A Nanobody Against an Escherichia coli GGDEF Domain

A phenylalanine on a helical stretch of the target, flanked by leucines and neighbouring a short glycine loop, marked the site considered here. The target was a GGDEF domain-containing protein from Escherichia coli, and the binder was a nanobody. All structures and binding outcomes below came from computation, and none was measured.

Target sequence: MSENNGFCVFDIDGFKKINDSLGHLFGDEVLVRVVCLIKSSLPEESGNIYRLGGDEFAIIYRKSKACDLIEILNKVVSFNVGGLECSCSIGVSNSKECNYDNVKMKLLADERLYKSKEKGKKQITIS

Starting nanobody sequence: EVQLVESGGGLVQAGGSLRLSCVASGINANLNRMAWYRQPPGNERDWVATIYRDRTDYADSVKGRFTVSRDNAKNTLYLQMNSLEPEDTATYYCWDLANQIWGQGTLVTVSS

Predicted starting complex, target first:
Amino acid sequence: MSENNGFCVFDIDGFKKINDSLGHLFGDEVLVRVVCLIKSSLPEESGNIYRLGGDEFAIIYRKSKACDLIEILNKVVSFNVGGLECSCSIGVSNSKECNYDNVKMKLLADERLYKSKEKGKKQITIS
Amino acid sequence: EVQLVESGGGLVQAGGSLRLSCVASGINANLNRMAWYRQPPGNERDWVATIYRDRTDYADSVKGRFTVSRDNAKNTLYLQMNSLEPEDTATYYCWDLANQIWGQGTLVTVSS
């Protein structure tokens, strides 16, 4: 199989501060908004979003086009909840660049997530 | 433009109660996404409570003692403060999350 699948990992920038300044109930609303934004844009046959814990998420994306995944991810790079401007930092990897090694895909996505945070958050790193 | 005016602060003995009011005015004023904060003398502003639609949430330090409520007909948000402690001494502010507007604050002093 030579299909080029996508994997991304991301979290909500400043999520602890959101909880500390508005309460955990509101923090939960932010988490729900992230899931809704992704699910409303991610075609059922294309992939799934998973919550890894806390404010961390992963998406497993079955190949179509890399730009389709990026368009979906941009919906959570910057979003609003009840008047509060929120953002995510995101790391993306694909199966071809990782020689179809799932462990390598996860490690690379994690490294790119860290790079997004280093560069000022609120962005996607795909290379 | 939305404006928020707090009132009801004052001096009270430890163990006492106060009810703060926050009156919202302006064309787009509503009470669906509001919060209470407090700033103790010489300290940073601390979160106290949030009301978001039909749900409320409280800081651990005030849970069970403070209650947020609202009267939409009067565009007024309330903070009922019971069993007050000297550590509750602060200027209390209401905040409209949707419009990003603060009130001017009302001072609460709790004496021992």
């Amino acid at each position: 199989m030579s299909e080029n699948n996508g994997f991304c990992v991301f979290d909500i920038d400043g999520f602890k501060k959101i909880n500390d300044s508005l309460g955990h109930l509101f923090g939960d609303e932010v988490l729900v908004r992230v899931v809704c934004l992704i699910k409303s844009s991610l075609p059922e046959e294309s992939g799934n979003i998973y919550r890894l814990g806390g404010d961390e998420f992963a998406i497993i994306y079955r190949k179509s086009k890399a730009c389709d995944l990026i368009e979906i991810l941009n919906k959570v790079v910057s979003f609003n909840v009840g008047g509060l401007e929120c953002s995510c930092s995101i790391g993306v990897s694909n199966s071809k660049e990782c020689n179809y090694d799932n462990v390598k895909m996860k490690l690379l996505a994690d490294e790119r997530l860290y790079k997004s945070k280093e560069k000022g958050k609120k962005q996607i790193t795909i290379s | 433009e939305v404006q928020l005016v707090e009132s009801g602060g004052g001096l009270v003995q430890a163990g006492g109660s106060l009810r703060l009011s926050c009156v919202a005015s302006g064309i787009n004023a509503n009470l669906n996404r509001m919060a209470w904060y407090r700033q103790p003398p010489g300290n940073e502003r601390d979160w106290v409570a949030t009301i978001y639609r039909d749900r409320t949430d409280y800081a651990d330090s005030v849970k069970g003692r403070f209650t947020v409520s609202r009267d939409n007909a009067k565009n007024t948000l309330y903070l009922q403060m019971n069993s007050l402690e000297p550590e509750d001494t602060a200027t209390y502010y209401c905040w409209d999350l949707a419009n990003q507007i603060w009130g001017q604050g009302t001072l609460v002093t709790v004496s021992s």

Residues are numbered sequentially along each chain, not by an antibody scheme. In the starting model, the binder's framework residues Y37 and W47 lay against target S21, with W47 extending over L22 and G23. From CDR2, T50 and D57 hydrogen-bonded to the target backbone, Y52 met target F26 and E29, and R55 met L25. Binder R33 in CDR1 touched target G82, while in CDR3, W95 covered target L22 and L97 lay against F26, G82 and L84. Each variant was made from the running best, initially this design, and compared with it.

For the binder carrying A98I, association with the target was predicted to be strongly disfavored. The CDR3 alanine had only grazed target G82 and G83, and with isoleucine the complex could not be modelled reliably. Glycines let a partner approach the backbone closely, which may have left little room for a branched side chain.

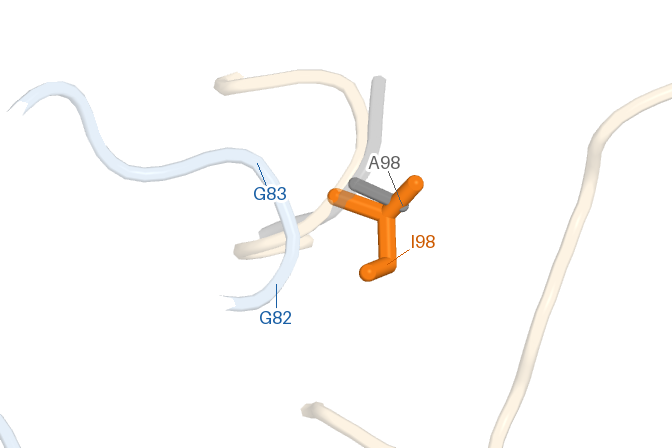
A98I beside target G82 and G83, with the old side chain in gray, the new one in orange and target residues in blue. Each close-up shows one of several predicted models, with close polar atoms joined by dashes; some don't hold up in repeat predictions, and the text doesn't count them.

Introducing L97R was predicted to lower binding sharply. The leucine had rested on target F26, G82 and L84, whereas the arginine variant found no dependable binding position. A charge was probably hard to accommodate among these nonpolar groups.

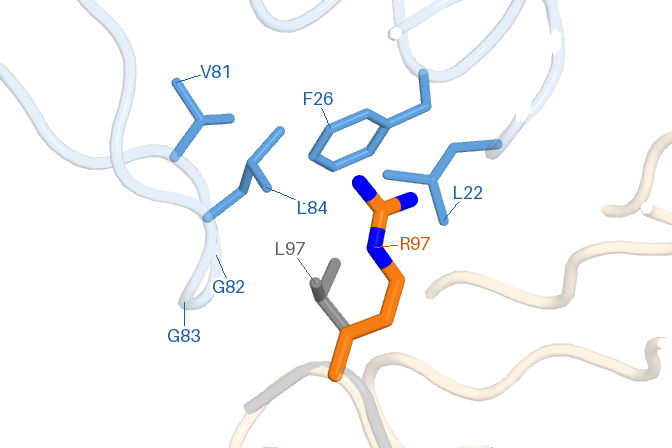
L97R, overlaid on the earlier design's pose, near target L22, F26, G82 and L84.

After R33K, T50D and Y52I together, the binder showed a large loss in computed affinity. The original residues had contacted target G82, the L22 backbone, and F26 and E29, respectively, and no trustworthy arrangement replaced them. The variant lost an aromatic ring and placed a carboxylate where a hydroxyl had served, but the effects could not be separated.

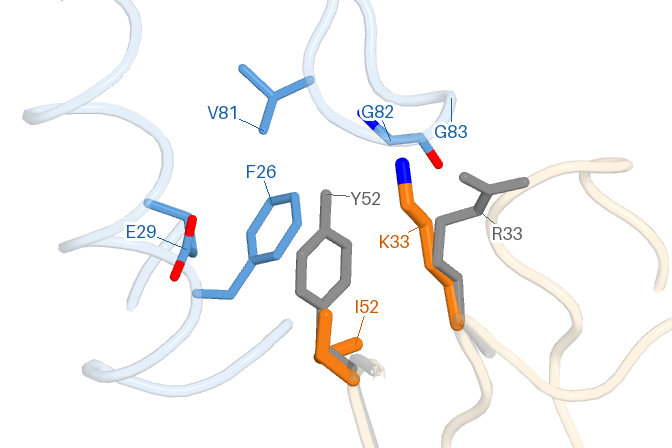
Y52I and R33K, overlaid on the earlier design's pose, near target F26, E29 and G82.

The prediction for T50L was that it greatly weakened binding. Binder T50 had hydrogen-bonded to the backbone of target L22, and the leucine variant could not be placed with confidence. Leucine is bulkier and has no hydroxyl, so a small polar side chain seemed to suit this spot despite the nonpolar neighbours.

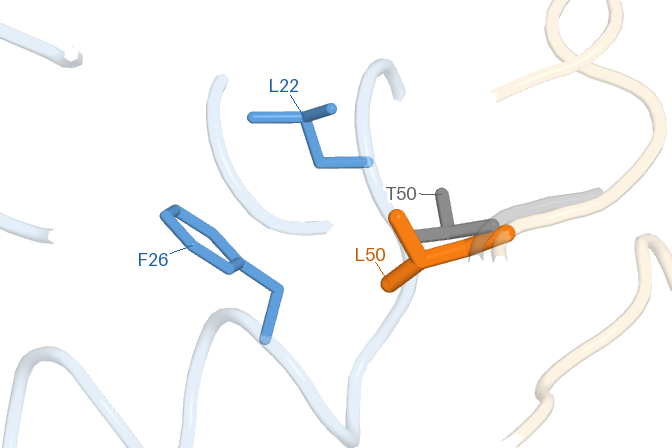
T50L, overlaid on the earlier design's pose, beside target L22 and F26.

The mutation R55P stabilized the modelled complex. Both arginine and proline lay against target L25, so the contacts at this CDR2 position did not explain the gain. Proline restricts backbone motion and may have steadied the loop, or the arginine may simply have been a poor fit. R55P was carried forward in the new running best.

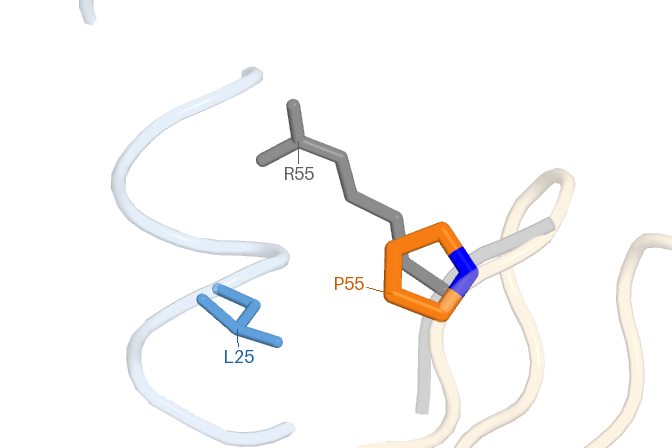
R55P beside target L25.

Variant L97I behaved in the model as a compromised binder. Leucine had reached target F26, G82 and L84, while isoleucine kept F26, picked up L22 and gave up the loop residues. Moving the branch nearer the backbone apparently redirected the side chain toward the helix, an unhelpful exchange among these neighbours.

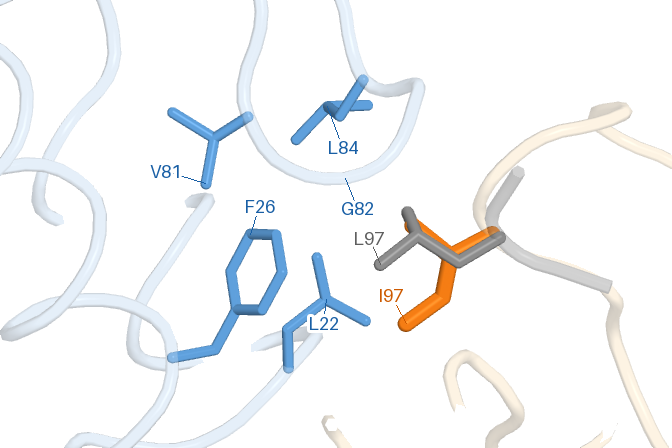
L97I among target L22, F26, G82 and L84.

With Q100N, predicted association was heavily disfavored relative to the running best. The CDR3 glutamine had formed a hydrogen bond to the backbone of target G83, and the asparagine variant gave no reliable complex. Asparagine offers the same amide on a chain one carbon shorter, perhaps too short to reach the loop.

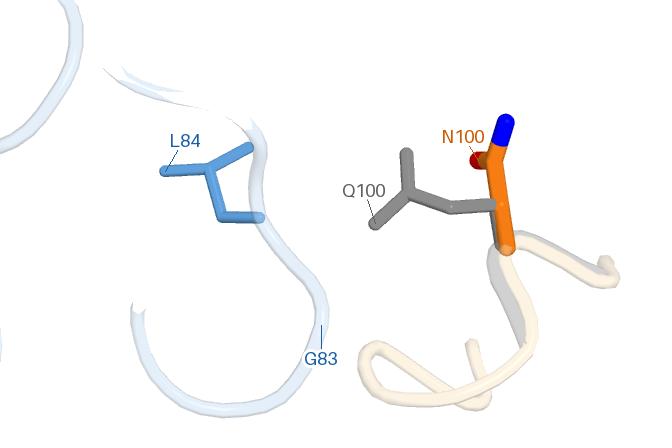
Q100N, overlaid on the earlier design's pose, near target G83 and L84.

Introducing R33L lowered computed binding. The binder's arginine had touched target G82, and leucine retained that contact while adding F26. At the same time, binder L97 lost F26 and G82 and shifted onto L22. The two leucines may have competed for the same surface, so that a new contact came at a neighbour's expense.

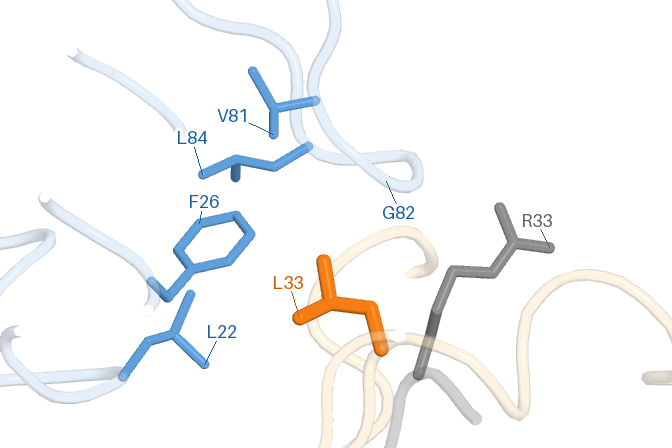
Binder mutation R33L near target L22, F26, G82 and L84.

After R33L, Y52F and A98P, the binder showed a steep fall in predicted affinity. In the running best, binder R33 met target G82, Y52 met F26, E29 and by now G82, and A98 brushed G82 and G83. The variant's placement was uncertain. Proline could have distorted CDR3, but it was never tried alone and could not be assigned the loss.

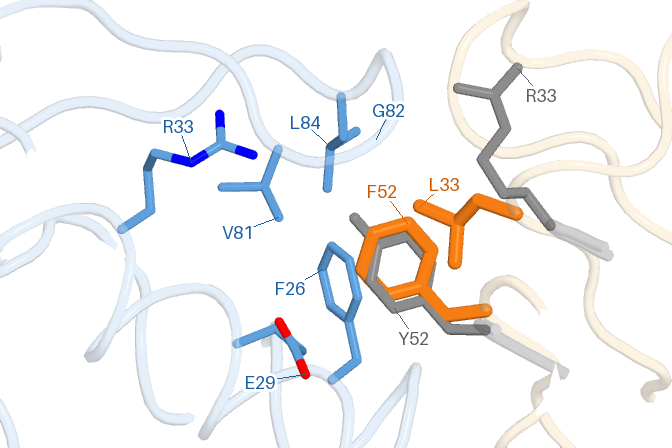
Binder mutations Y52F and R33L near target F26, E29, V81 and G82.

On its own, Y52F was expected to weaken binding severely. Tyrosine had lain across target F26, E29 and G82, and removing just its hydroxyl left no convincing model of the complex. The contacts offered no clear reason, since that hydroxyl had shown no hydrogen bond to the target. The running best still differed from the start only by R55P.

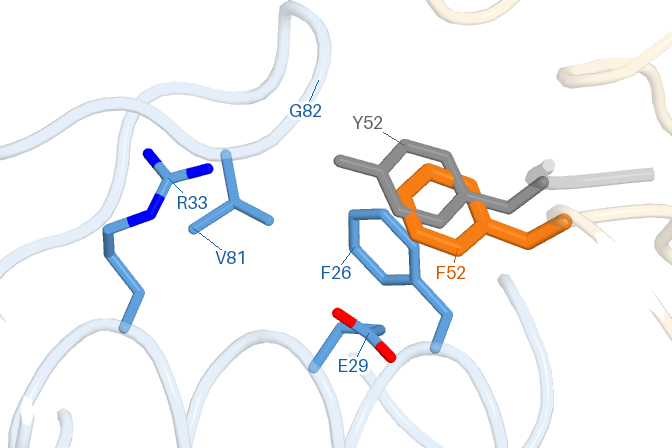
Y52F near target F26, E29, V81 and G82.

The computed outcome of L97V was a marked destabilization of the complex. Leucine's contacts with target F26, G82 and L84 gave way to an unresolved binding mode. Valine is shorter, and with the surrounding binder residues unchanged it may have left nonpolar surface uncovered.

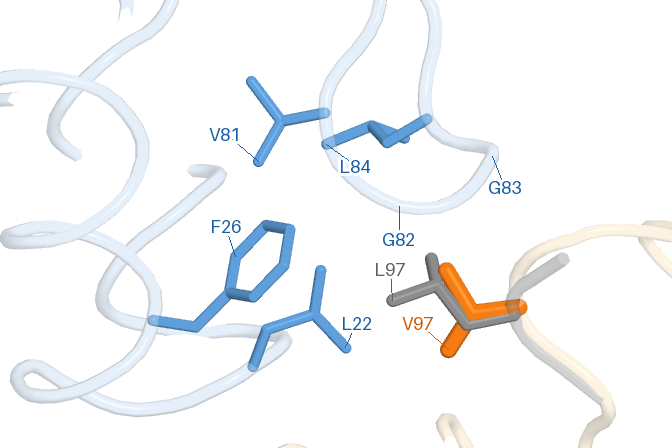
L97V, overlaid on the earlier design's pose, near target L22, F26, G82 and L84.

Variant A98Y was modelled as a badly compromised binder. Alanine had made only glancing contact with target G82 and G83, and the tyrosine variant could not be positioned dependably. Together with the isoleucine result, this suggested that the light contact reflected a tight space more than a cavity waiting to be filled.

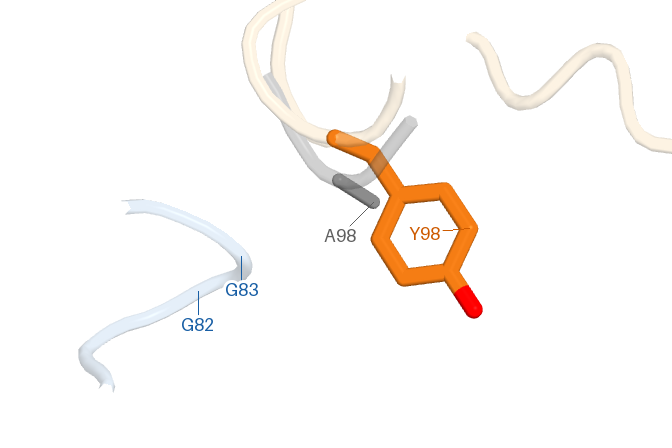
A98Y beside target G82 and G83.

For the binder carrying A35V, Y52G and W95R, association was computed to be far less favorable. A35 in CDR1 had no persistent target contact, but Y52 had covered target F26, E29 and G82, and W95 had covered L22. No credible complex emerged. Removing both aromatic side chains and adding a charge near a leucine was a plausible cause, though the individual costs were unknown.

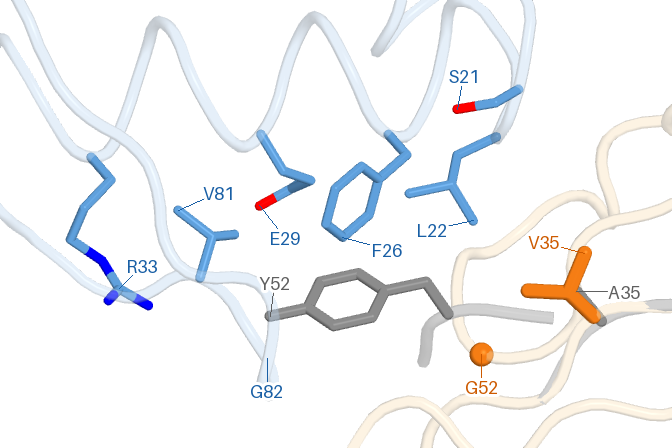
Y52G and A35V, overlaid on the earlier design's pose, with target L22, F26, E29 and G82.

Introducing R33L, Y52F and L97V together raised predicted binding. Binder L33 added target F26 to the G82 contact that arginine had made. F52 kept tyrosine's contacts with target F26, E29 and G82 and also reached V81. V97 left F26 and G82, retained L84 and took up L22, while binder A98 settled against target G83.

Each of these mutations had been unfavorable alone, so the gain belonged to the combination. The likely reading was that they divided the surface differently: L33 covered what the shorter V97 vacated, V97 left room for L33, and the less polar ring of F52 suited the more hydrophobic surroundings. All three joined P55 in the new running best.

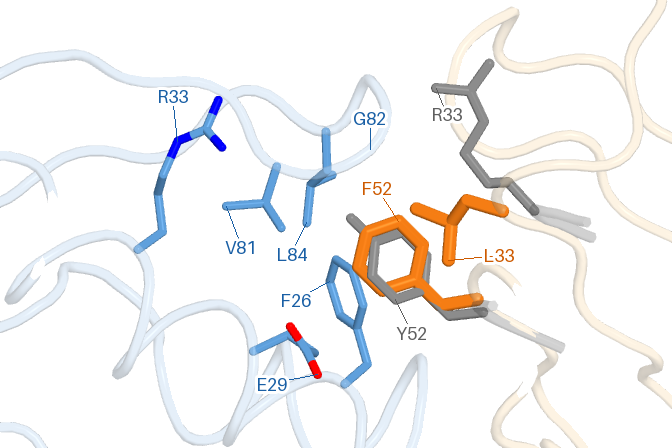
Binder mutations Y52F and R33L near target F26, E29, V81, G82 and L84.

After F52Y, D57H and V97L, the binder showed a large modelled loss in affinity. F52 had contacted target F26, E29, V81 and G82, and V97 had contacted L22 and L84. Binder D57 had lain against G23 and L25 while hydrogen-bonding to the backbone of H24 and L25. The variant had no well-defined pose. It undid much of the new packing and also removed a carboxylate suited to backbone NH groups, and either could have mattered.

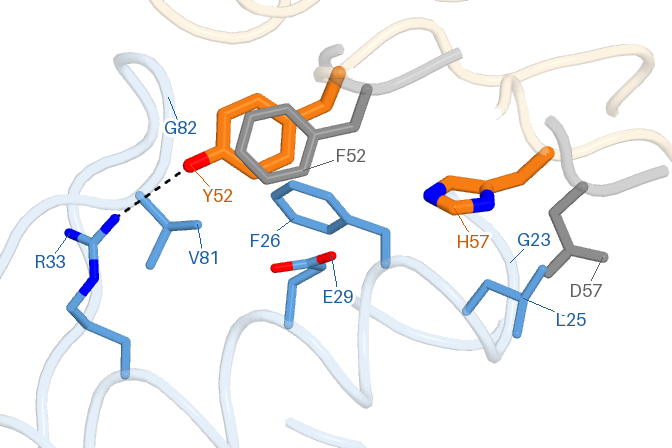
F52Y and D57H near target G23, L25, F26, E29 and V81.

The model indicated that L33N weakened binding considerably. The binder's leucine had packed against target F26 and G82, and the asparagine variant could not be reliably located on the target. With the short valine at position 97, a small polar amide was probably a poor cover for the phenylalanine ring.

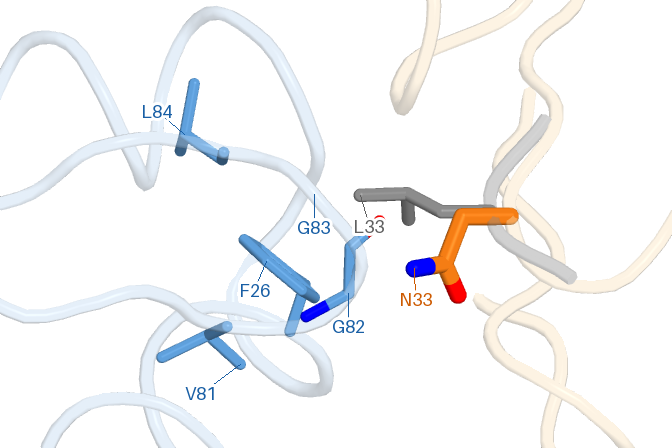
L33N, overlaid on the earlier design's pose, near target F26 and G82.

The mutation R53F destabilized the predicted complex. This CDR2 arginine had only skirted target E29, and phenylalanine made no lasting contact at all. Charges attract even without close packing, so the loss may have reflected the removal of a positive charge near the glutamate.

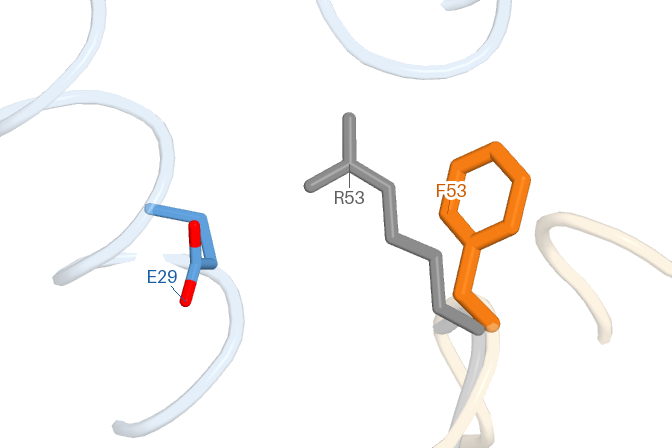
R53F near target E29.

Variant N32Y, F52L and D57T behaved computationally as a much poorer binder. N32 in CDR1 had scarcely reached target G82, F52 had spanned F26, E29, V81 and G82, and D57 had held the H24 and L25 backbone. The new arrangement was too uncertain to interpret. Added bulk near the glycine loop, loss of the ring and loss of the carboxylate were all possible causes.

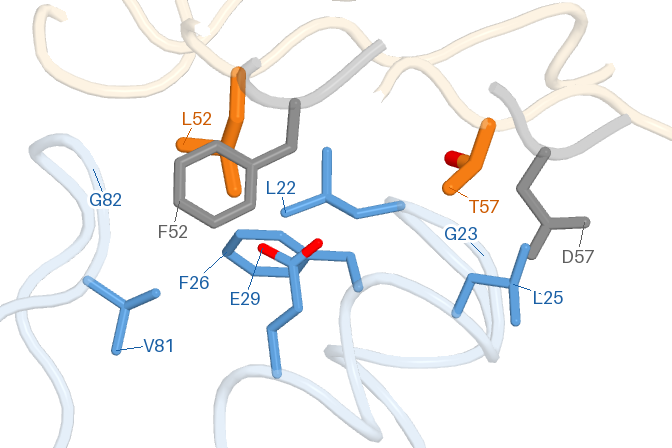
F52L and D57T near target G23, L25, F26, E29 and V81.

For the binder carrying P55K, predicted association was favored over the running best. By this stage the proline had no steady contact with the target. Lysine packed against target E29 and formed a salt bridge with it, which probably accounted for the gain. Charge alone was evidently not enough, because the original arginine, in the earlier background, had lain against L25 without making this pairing. P55K was kept.

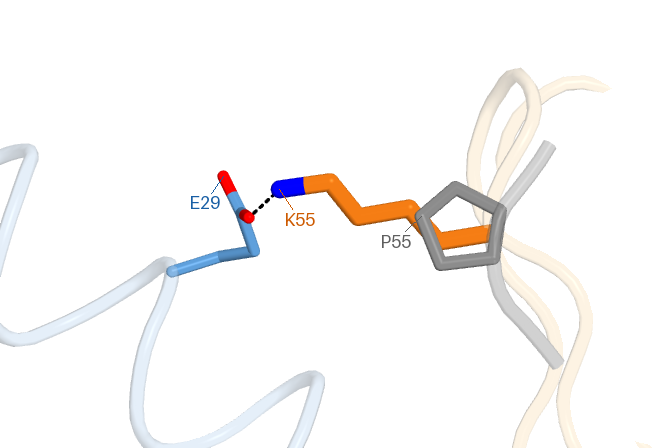
P55K beside target E29.

That variant was the best overall. It differed from the start by R33L, Y52F, R55K and L97V, was predicted to bind far better, and had a confidently modelled interface.

Final nanobody sequence: EVQLVESGGGLVQAGGSLRLSCVASGINANLNLMAWYRQPPGNERDWVATIFRDKTDYADSVKGRFTVSRDNAKNTLYLQMNSLEPEDTATYYCWDVANQIWGQGTLVTVSS

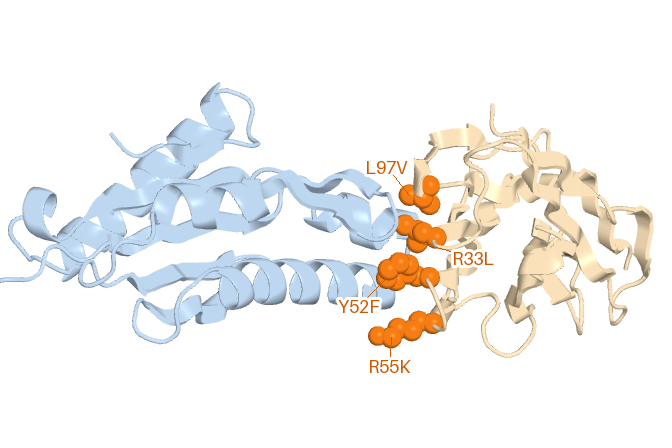
The whole final complex, with the target in pale blue, the binder in pale orange and the side chains that differ from the start as orange spheres.

For this target, the predictions favored a fitted nonpolar cover over L22, F26, V81, G82 and L84. Binder L33, F52 and V97 supplied it as a set, with W95 also on target L22, and the three mutations helped only when made together. Beside them, the binder's Y37 and W47 held the surface around target S21, while T50 and D57 hydrogen-bonded to the backbone at L22, H24 and L25. A small hydroxyl-bearing residue was preferred at position 50. Aspartate at 57 appeared worth keeping, although it was never changed alone. Target E29 was best served by a lysine at binder position 55 able to form a salt bridge, with R53 retained nearby.

The predictions argued against bulk at binder position 98 next to the glycine loop, a charge at 97, a small polar residue at 33 and a shortened side chain at 100. Above all, they favored choosing the side chains around target F26 together, since the value of each depended on its neighbours.